Student: The target is 2-phospho-L-lactate guanylyltransferase from Acidimicrobiales: MEAAVLVPIKAFRNAKGRLAPTVSPAARADLARMMAARVLAAARPSTPFVVCDDDDVAAWAGEQGAEVLWTPGLGLNGAVDHAATVVAGKGFDHVVIAHGDLPLATTFEHLITDGVVTLVPDHRLDGTNVQTRPAAVDLPAAYGAGSFRHHLVAALERGLTVRVVTDPLLARDVDTIADLDELGITFGEGGACSGAVS

The starting nanobody, numbered sequentially along its chain, is: QVQLVESGGGLVQPGGSLRLSCAASGFTFSNLVMNWYRQVPGQGLEWVTSIDTDGSTDYADSVKGRFTVSRDNPKSTVSLQMNSLKPEDTGVYYCMAQIGDKSLEMHWGQGTQVTVSS

A model of the two together, with the target as the first chain:
Amino acid sequence: MEAAVLVPIKAFRNAKGRLAPTVSPAARADLARMMAARVLAAARPSTPFVVCDDDDVAAWAGEQGAEVLWTPGLGLNGAVDHAATVVAGKGFDHVVIAHGDLPLATTFEHLITDGVVTLVPDHRLDGTNVQTRPAAVDLPAAYGAGSFRHHLVAALERGLTVRVVTDPLLARDVDTIADLDELGITFGEGGACSGAVS
Amino acid sequence: QVQLVESGGGLVQPGGSLRLSCAASGFTFSNLVMNWYRQVPGQGLEWVTSIDTDGSTDYADSVKGRFTVSRDNPKSTVSLQMNSLKPEDTGVYYCMAQIGDKSLEMHWGQGTQVTVSS
Repeated sequence: MEAAVLVPIKAFRNAKGRLAPTVSPAARADLARMMAARVLAAARPSTPFVVCDDDDVAAWAGEQGAEVLWTPGLGLNGAVDHAATVVAGKGFDHVVIAHGDLPLATTFEHLITDGVVTLVPDHRLDGTNVQTRPAAVDLPAAYGAGSFRHHLVAALERGLTVRVVTDPLLARDVDTIADLDELGITFGEGGACSGAVS
Repeated sequence: QVQLVESGGGLVQPGGSLRLSCAASGFTFSNLVMNWYRQVPGQGLEWVTSIDTDGSTDYADSVKGRFTVSRDNPKSTVSLQMNSLKPEDTGVYYCMAQIGDKSLEMHWGQGTQVTVSS
């Protein structure tokens, strides 16, 4: 079974705006790059794709050894839907859609089961940090607030075989200062990011 | 390969009864916490009832006294007896099996339709 891992990444300069009162733009961009690099590394041995519409993200993706799926003007959900269609056309059997802000990600292999839609919610059971499914499955992206339940309901209504995994490592995304504190993420001089994942 | 298959849904008049069944395969059934959920079209999922590995049960307030969950471990099945059905019980009923302790997995069946209408 060959799987594609789709990682949607918005411009690093616009990353993690909810940290803005406390964390500088440069530090937020460094954090976003660090987490995205870990998610791309976790994709191996599956094939990583960066889904983006920003030139700096595209150049960065090339430096990480990831192929770019260019999706200008589609928004997150449109970009995911388009990218999933593209990789199905490339002959992948399975698709993994993973957020780029999962600092504890090490693998997605345990989530890839033939014929099964797998949903990994965040630790609040609100968002969808990882979704996996057969490449031929049509499950429209509904990312945003409450997306875990929207994806679960949509998959069940379509009669798909569904598994939900509350994965302690993959449930952790970084969105707030409390998340940084819990993970021990700190910033060095010039905004360099360290902590948590060693 | 794990699988959950619900059955026993149908159309019933208010005040009537139905018995749903869920057959599990590919699991060690005695280790599963078994659940029933239901969904009204266009709305989220509602937890209905659970039956733990030791046979302990719990019910949503809206169904207490009308619904009874049971398990048959030798047959790898869980059943839901639904009595005194009301129009608001209409929905798709899903069986859900929960396993694991460190990384919980919740496996969902494909559902069976229950329609309570005159």

Every structure and binding outcome here is predicted from a modeled interface, not measured.

What do K102Y and L104P do in the nanobody's CDR3?

Tutor: K102 grazes the target's T166 and P168, while L104 hydrogen-bonds to T166 through its backbone. The mutant comes out far behind in the prediction, with no reliable pose. Proline lacks a backbone NH, which could break that bonding, though K102Y may also contribute.

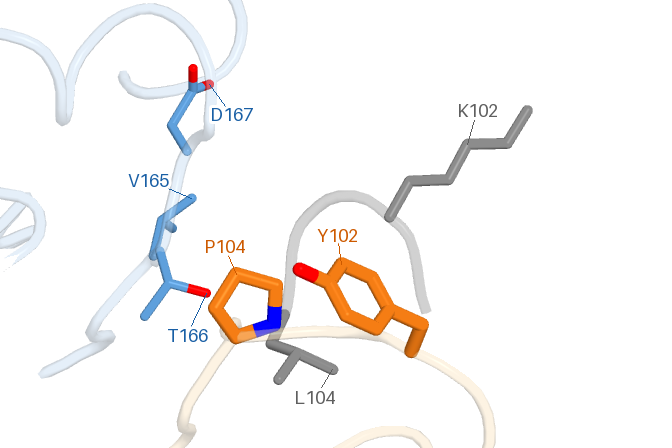
K102Y and L104P overlaid on the earlier pose near target V165, T166 and D167, with old side chains gray, new ones orange and target residues blue. Only one of the repeated predictions is pictured each time, with dashes for its possible hydrogen bonds; the text follows the consensus of the predictions, so the two can differ.

Student: What about E105V with M106L?

Tutor: E105 rests against the target's V165, and M106 both packs on V164 and pairs backbones with it. This pair also falls far behind and cannot be placed confidently. Branched side chains may fit poorly here, but I can't separate the two mutations.

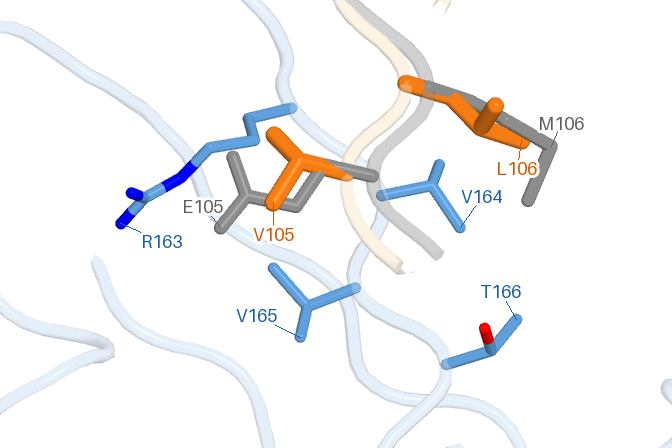
E105V and M106L beside target residues R163 to T166.

Student: And L104T with E105I?

Tutor: These replace the residues meeting the target's T166 and V165. The prediction is about level with the starting design, which remains our working design. T104 keeps the backbone bonds and I105 touches target R163 and V165, while framework Q110 loses a hydrogen bond to target G159. Apparently neither leucine nor glutamate is essential.

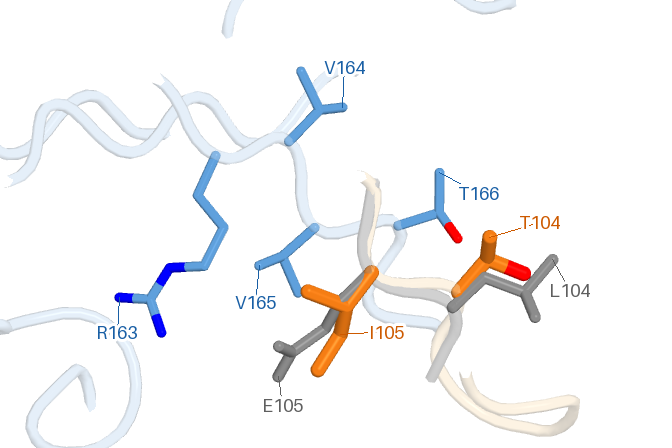
L104T and E105I beside target residues R163 to T166.

Student: How do S103A and L104W fare?

Tutor: S103 only brushes the target's V165 to P168, next to L104's bonds with T166. The mutant comes out behind in the prediction. A103 packs against target P168, and W104 keeps the bonds while adding packing on T166, so extra contact alone seems insufficient.

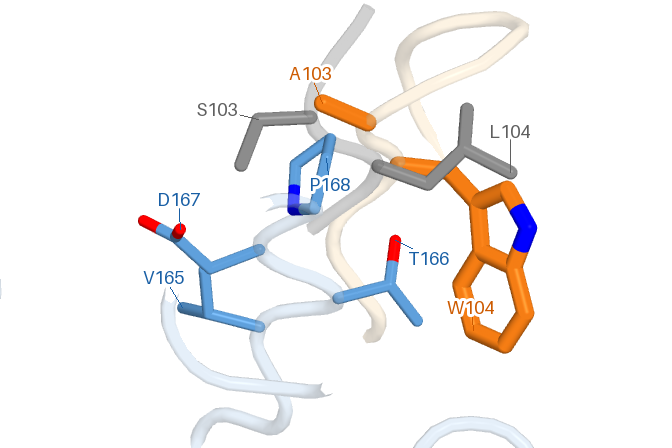
S103A and L104W near target residues V165 to P168.

Student: Suppose L104W comes with S103H instead?

Tutor: The same light contact at 103 and backbone bonding at 104 are in play, and again the mutant trails the working design. H103 lies on the target's P168 and W104 on T166. The shared tryptophan is a suspect, though the contacts don't show why.

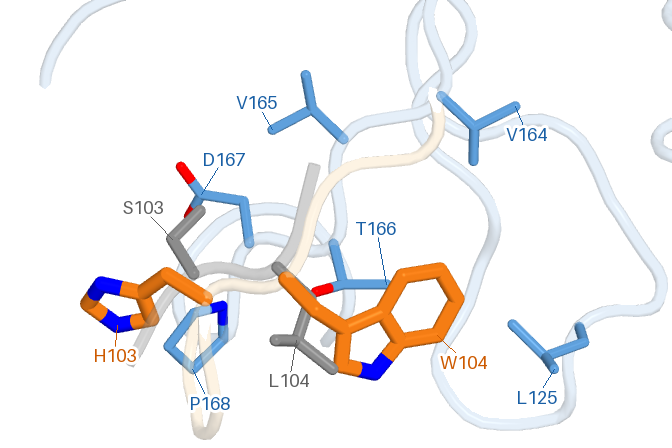
S103H and L104W with target L125 and V164 to P168.

Student: What happens with S103D and L104D?

Tutor: The old serine and leucine sit by the target's T166, close to D167. The result is far behind in the prediction, and the nanobody docks differently. D103 touches target G75 and L76 and bonds to the backbones of L76 and N77, while D104 bonds to that of A145. Two negative charges near D167 may disfavor the original site.

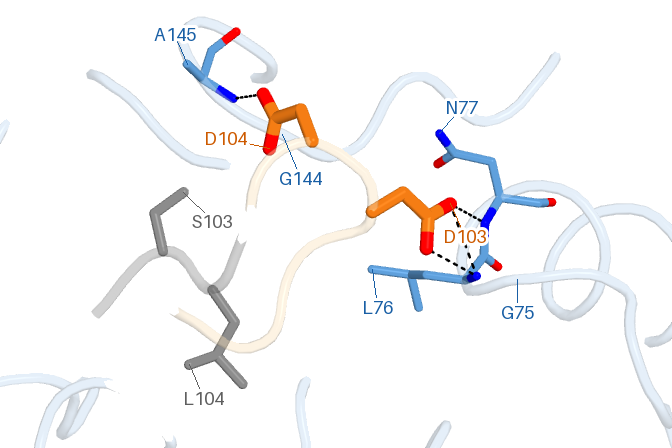
S103D and L104D, with the old binder overlaid on the new pose, near target G75, L76, N77 and A145.

Student: And K102Y together with H107N?

Tutor: K102 has only glancing contact with the target's T166 and P168, whereas H107 packs against R163. The mutant lands far behind, without a trustworthy pose. Losing the ring against that arginine could matter, but so could losing the lysine.

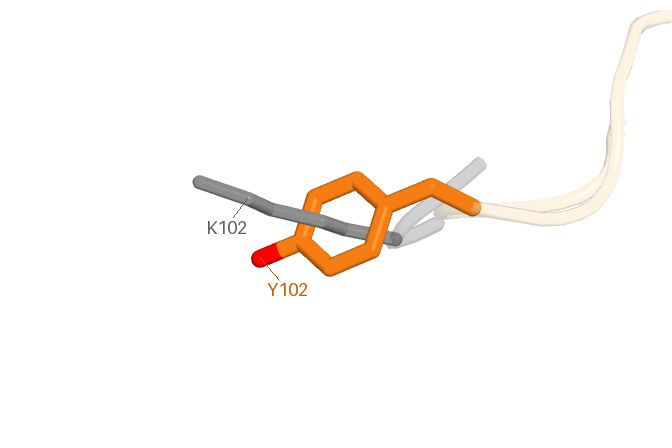
K102Y, with no target residue close enough to be drawn.

Student: What about K102R and E105K?

Tutor: K102 skims the target, and E105 lies on its V165. This one comes out far behind in the prediction, and no dependable pose emerges. Reversing the charge at 105 may bring repulsion from the target's nearby R163, although K102R isn't cleared.

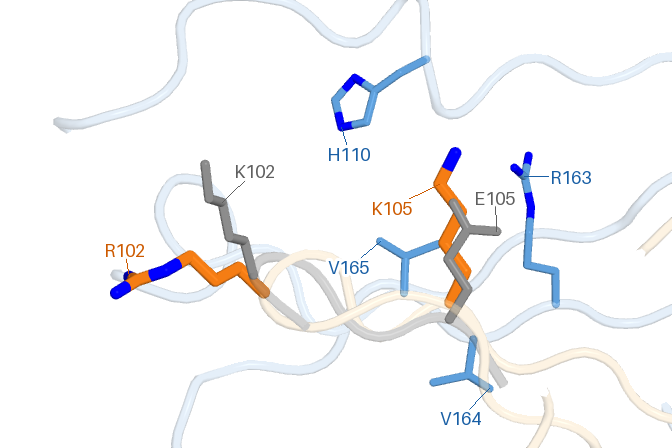
K102R and E105K overlaid on the earlier pose, near target H110 and R163 to V165.

Student: How about E105Y with M106E?

Tutor: The originals cover the target's V165 and V164, respectively. Their replacement puts the mutant far behind, with its placement uncertain. A carboxylate would plausibly suit the hydrophobic V164 less than methionine does, and tyrosine may crowd its own spot.

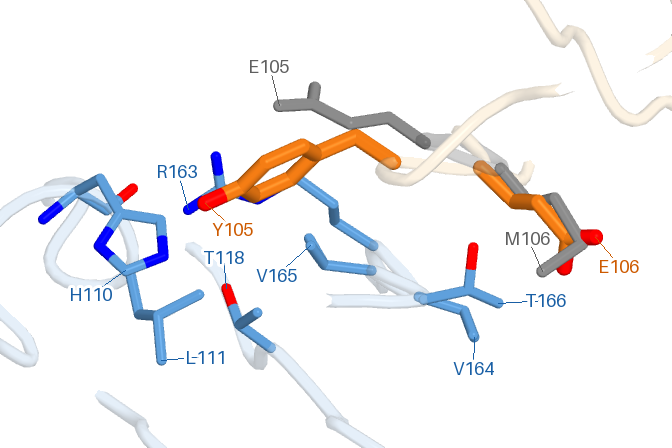
E105Y and M106E overlaid on the earlier pose, near target H110, L111 and R163 to T166.

Student: And L104Y with E105L?

Tutor: L104 supplies backbone bonds to the target's T166, and E105 packs on V165. The prediction leaves this mutant far behind too, with no convincing pose. Like tryptophan, tyrosine may be too bulky at 104, but E105L could share the blame.

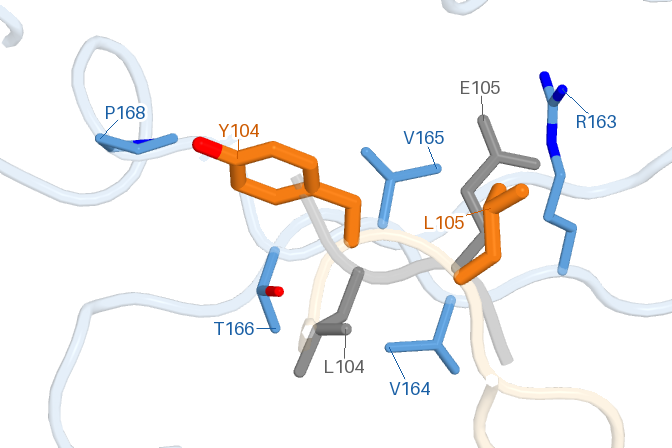
L104Y and E105L near target R163 to T166 and P168.

Student: What do S103Y and L104T give?

Tutor: S103 hardly engages the target's V165 to P168, and L104 holds T166 by its backbone. This mutant comes out ahead in the prediction and becomes the working design. Y103 packs on the target's H110 and V165, while T104 preserves the backbone bonds. The ring probably covers surface that serine can't reach, and threonine suits an extended strand, though neither mutation appears alone.

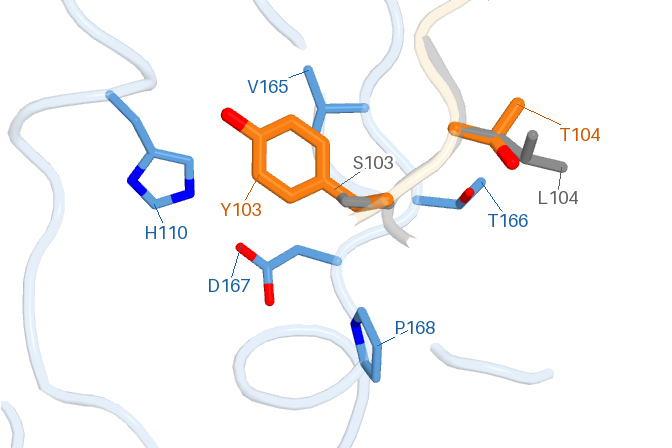
S103Y and L104T with target H110 and V165 to P168.

Student: Building on that, what about V33S in CDR1 and T57I in CDR2?

Tutor: Neither original residue touches the target consistently. The mutant comes out roughly even, so the working design stays. The replacements make no lasting contact either, which probably explains it.

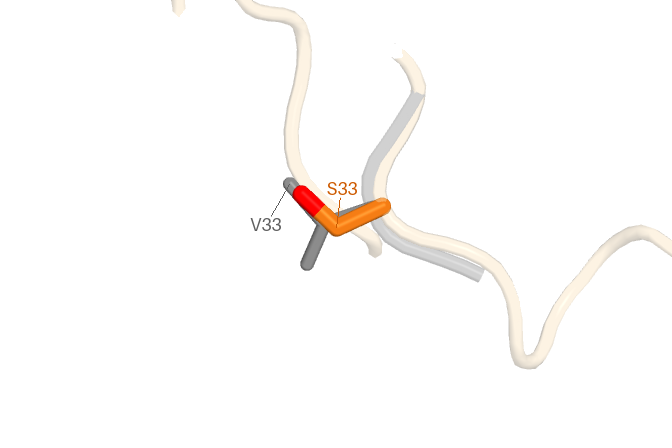
V33S, with no target residue near enough to show.

Student: And N31D in CDR1 with D54G in CDR2?

Tutor: N31 and D54 also lack stable target contacts. The prediction is essentially unchanged, and neither mutation is kept. D31 and G54 likewise stay out of the interface.

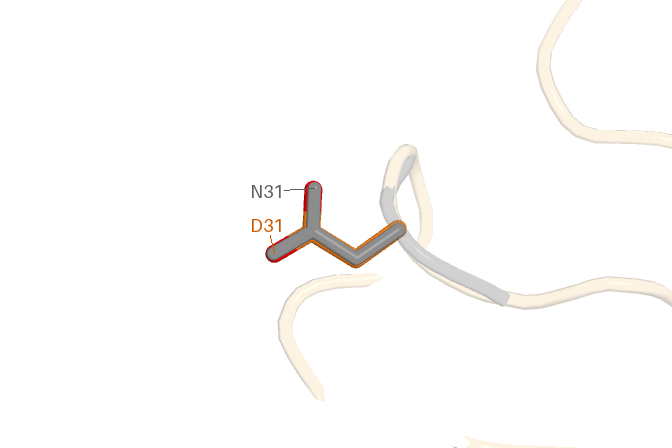
N31D, with no target residue within drawing range.

Student: What if N31D is paired with Q98K in CDR3?

Tutor: Like N31, Q98 has no regular contact with the target. The pair comes out ahead in the prediction, and both mutations join the working design. Neither new residue makes steady contact, but T104 gains a side-chain hydrogen bond to target T166. Since N31D brings no gain alongside D54G, Q98K is the likelier contributor, perhaps by shaping CDR3 indirectly.

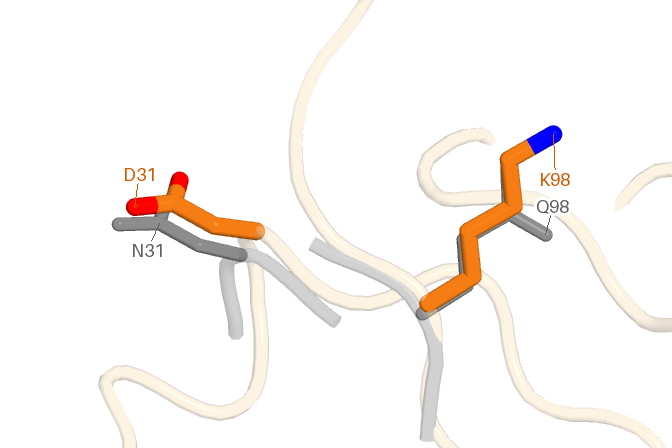
N31D and Q98K, with no target residue close enough to appear.

Student: How do D54G and T104I compare with that?

Tutor: D54 sits outside the interface, while T104 bonds to the target's T166 through both backbone and hydroxyl. The mutant falls behind in the prediction. I104 retains the backbone bonds but has no hydroxyl to offer. That loss is the probable cause, as G54 makes no steady contact and seems harmless in the earlier pairing.

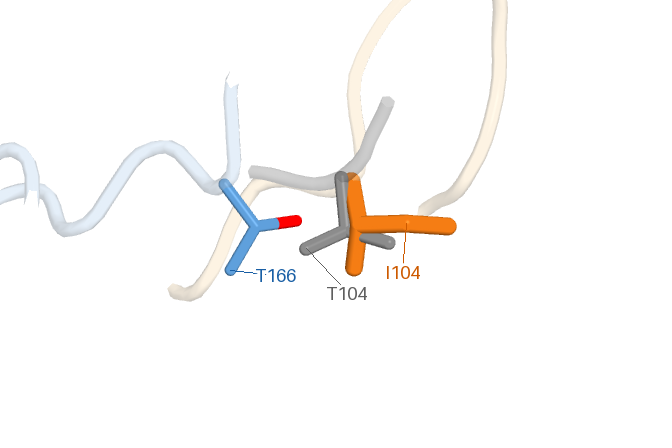
T104I beside target T166.

Student: What about K102R with E105W?

Tutor: K102 still just grazes the target. In the current working design, E105 forms a salt bridge with target R163 as well as packing on V165. The mutant comes out far behind. R102 merely brushes P168; W105 touches H110, R163 and V165 but loses the salt bridge, and the nanobody's T104 drops a backbone bond to T166. Because isoleucine is tolerated at 105 earlier, bulk disturbing the strand may matter more than the lost charge.

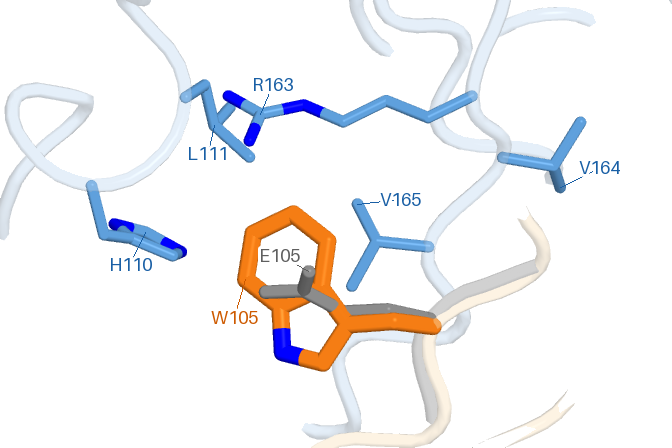
E105W near target H110, L111 and R163 to V165.

Student: And Y103F with M106S?

Tutor: Y103 now spreads over the target's H110, V165, D167 and P168, and M106 packs on V164. In the prediction, this mutant ends up far behind. F103 keeps only P168, and S106 retains the backbone pairing with V164 but loses the packing. Both losses probably count, in unknown proportion.

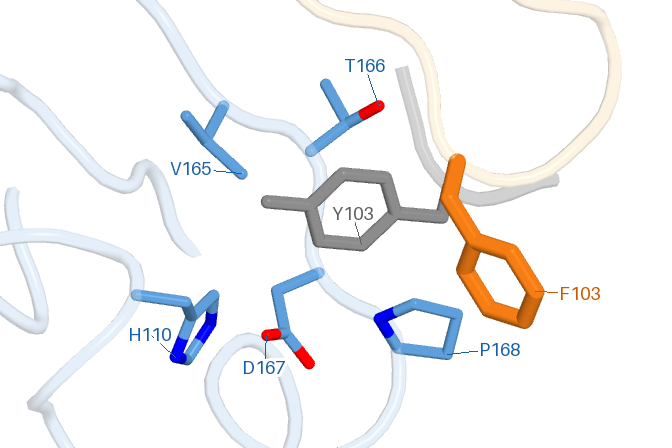
Y103F with target H110 and V165 to P168.

Student: Which design is best overall?

Tutor: The one carrying N31D, Q98K, S103Y and L104T, which comes out far ahead of the start in the prediction and has a confidently modeled interface: QVQLVESGGGLVQPGGSLRLSCAASGFTFSDLVMNWYRQVPGQGLEWVTSIDTDGSTDYADSVKGRFTVSRDNPKSTVSLQMNSLKPEDTGVYYCMAKIGDKYTEMHWGQGTQVTVSS

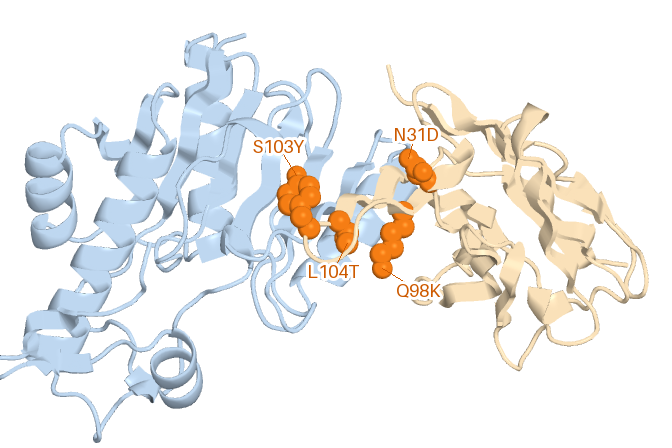
The final complex, with the target pale blue, the nanobody pale orange and side chains that differ from the start as orange spheres.

Student: So what does this target want from a binder?

Tutor: The predictions favor a partner for its V162 to T166 strand, with nanobody residues 104, 106 and 108 pairing backbones with T166, V164 and V162. Along that stretch they favor tyrosine at 103 over target H110 and V165, threonine at 104 for its hydroxyl, glutamate at 105 facing R163, methionine at 106 against V164, and histidine at 107 against R163. Framework L45, Y94 and W108 provide hydrophobic cover for the target helix bearing L152 and L156, and Q110 bonds to target T161. Away from the interface, D31 with K98 is favored.

They disfavor proline or large aromatics at 104, paired aspartates at 103 and 104, and lysine or large rings at 105. Every mutant replacing K102 or M106 also falls far behind. All these mutations come in pairs, so each single-position preference remains an inference.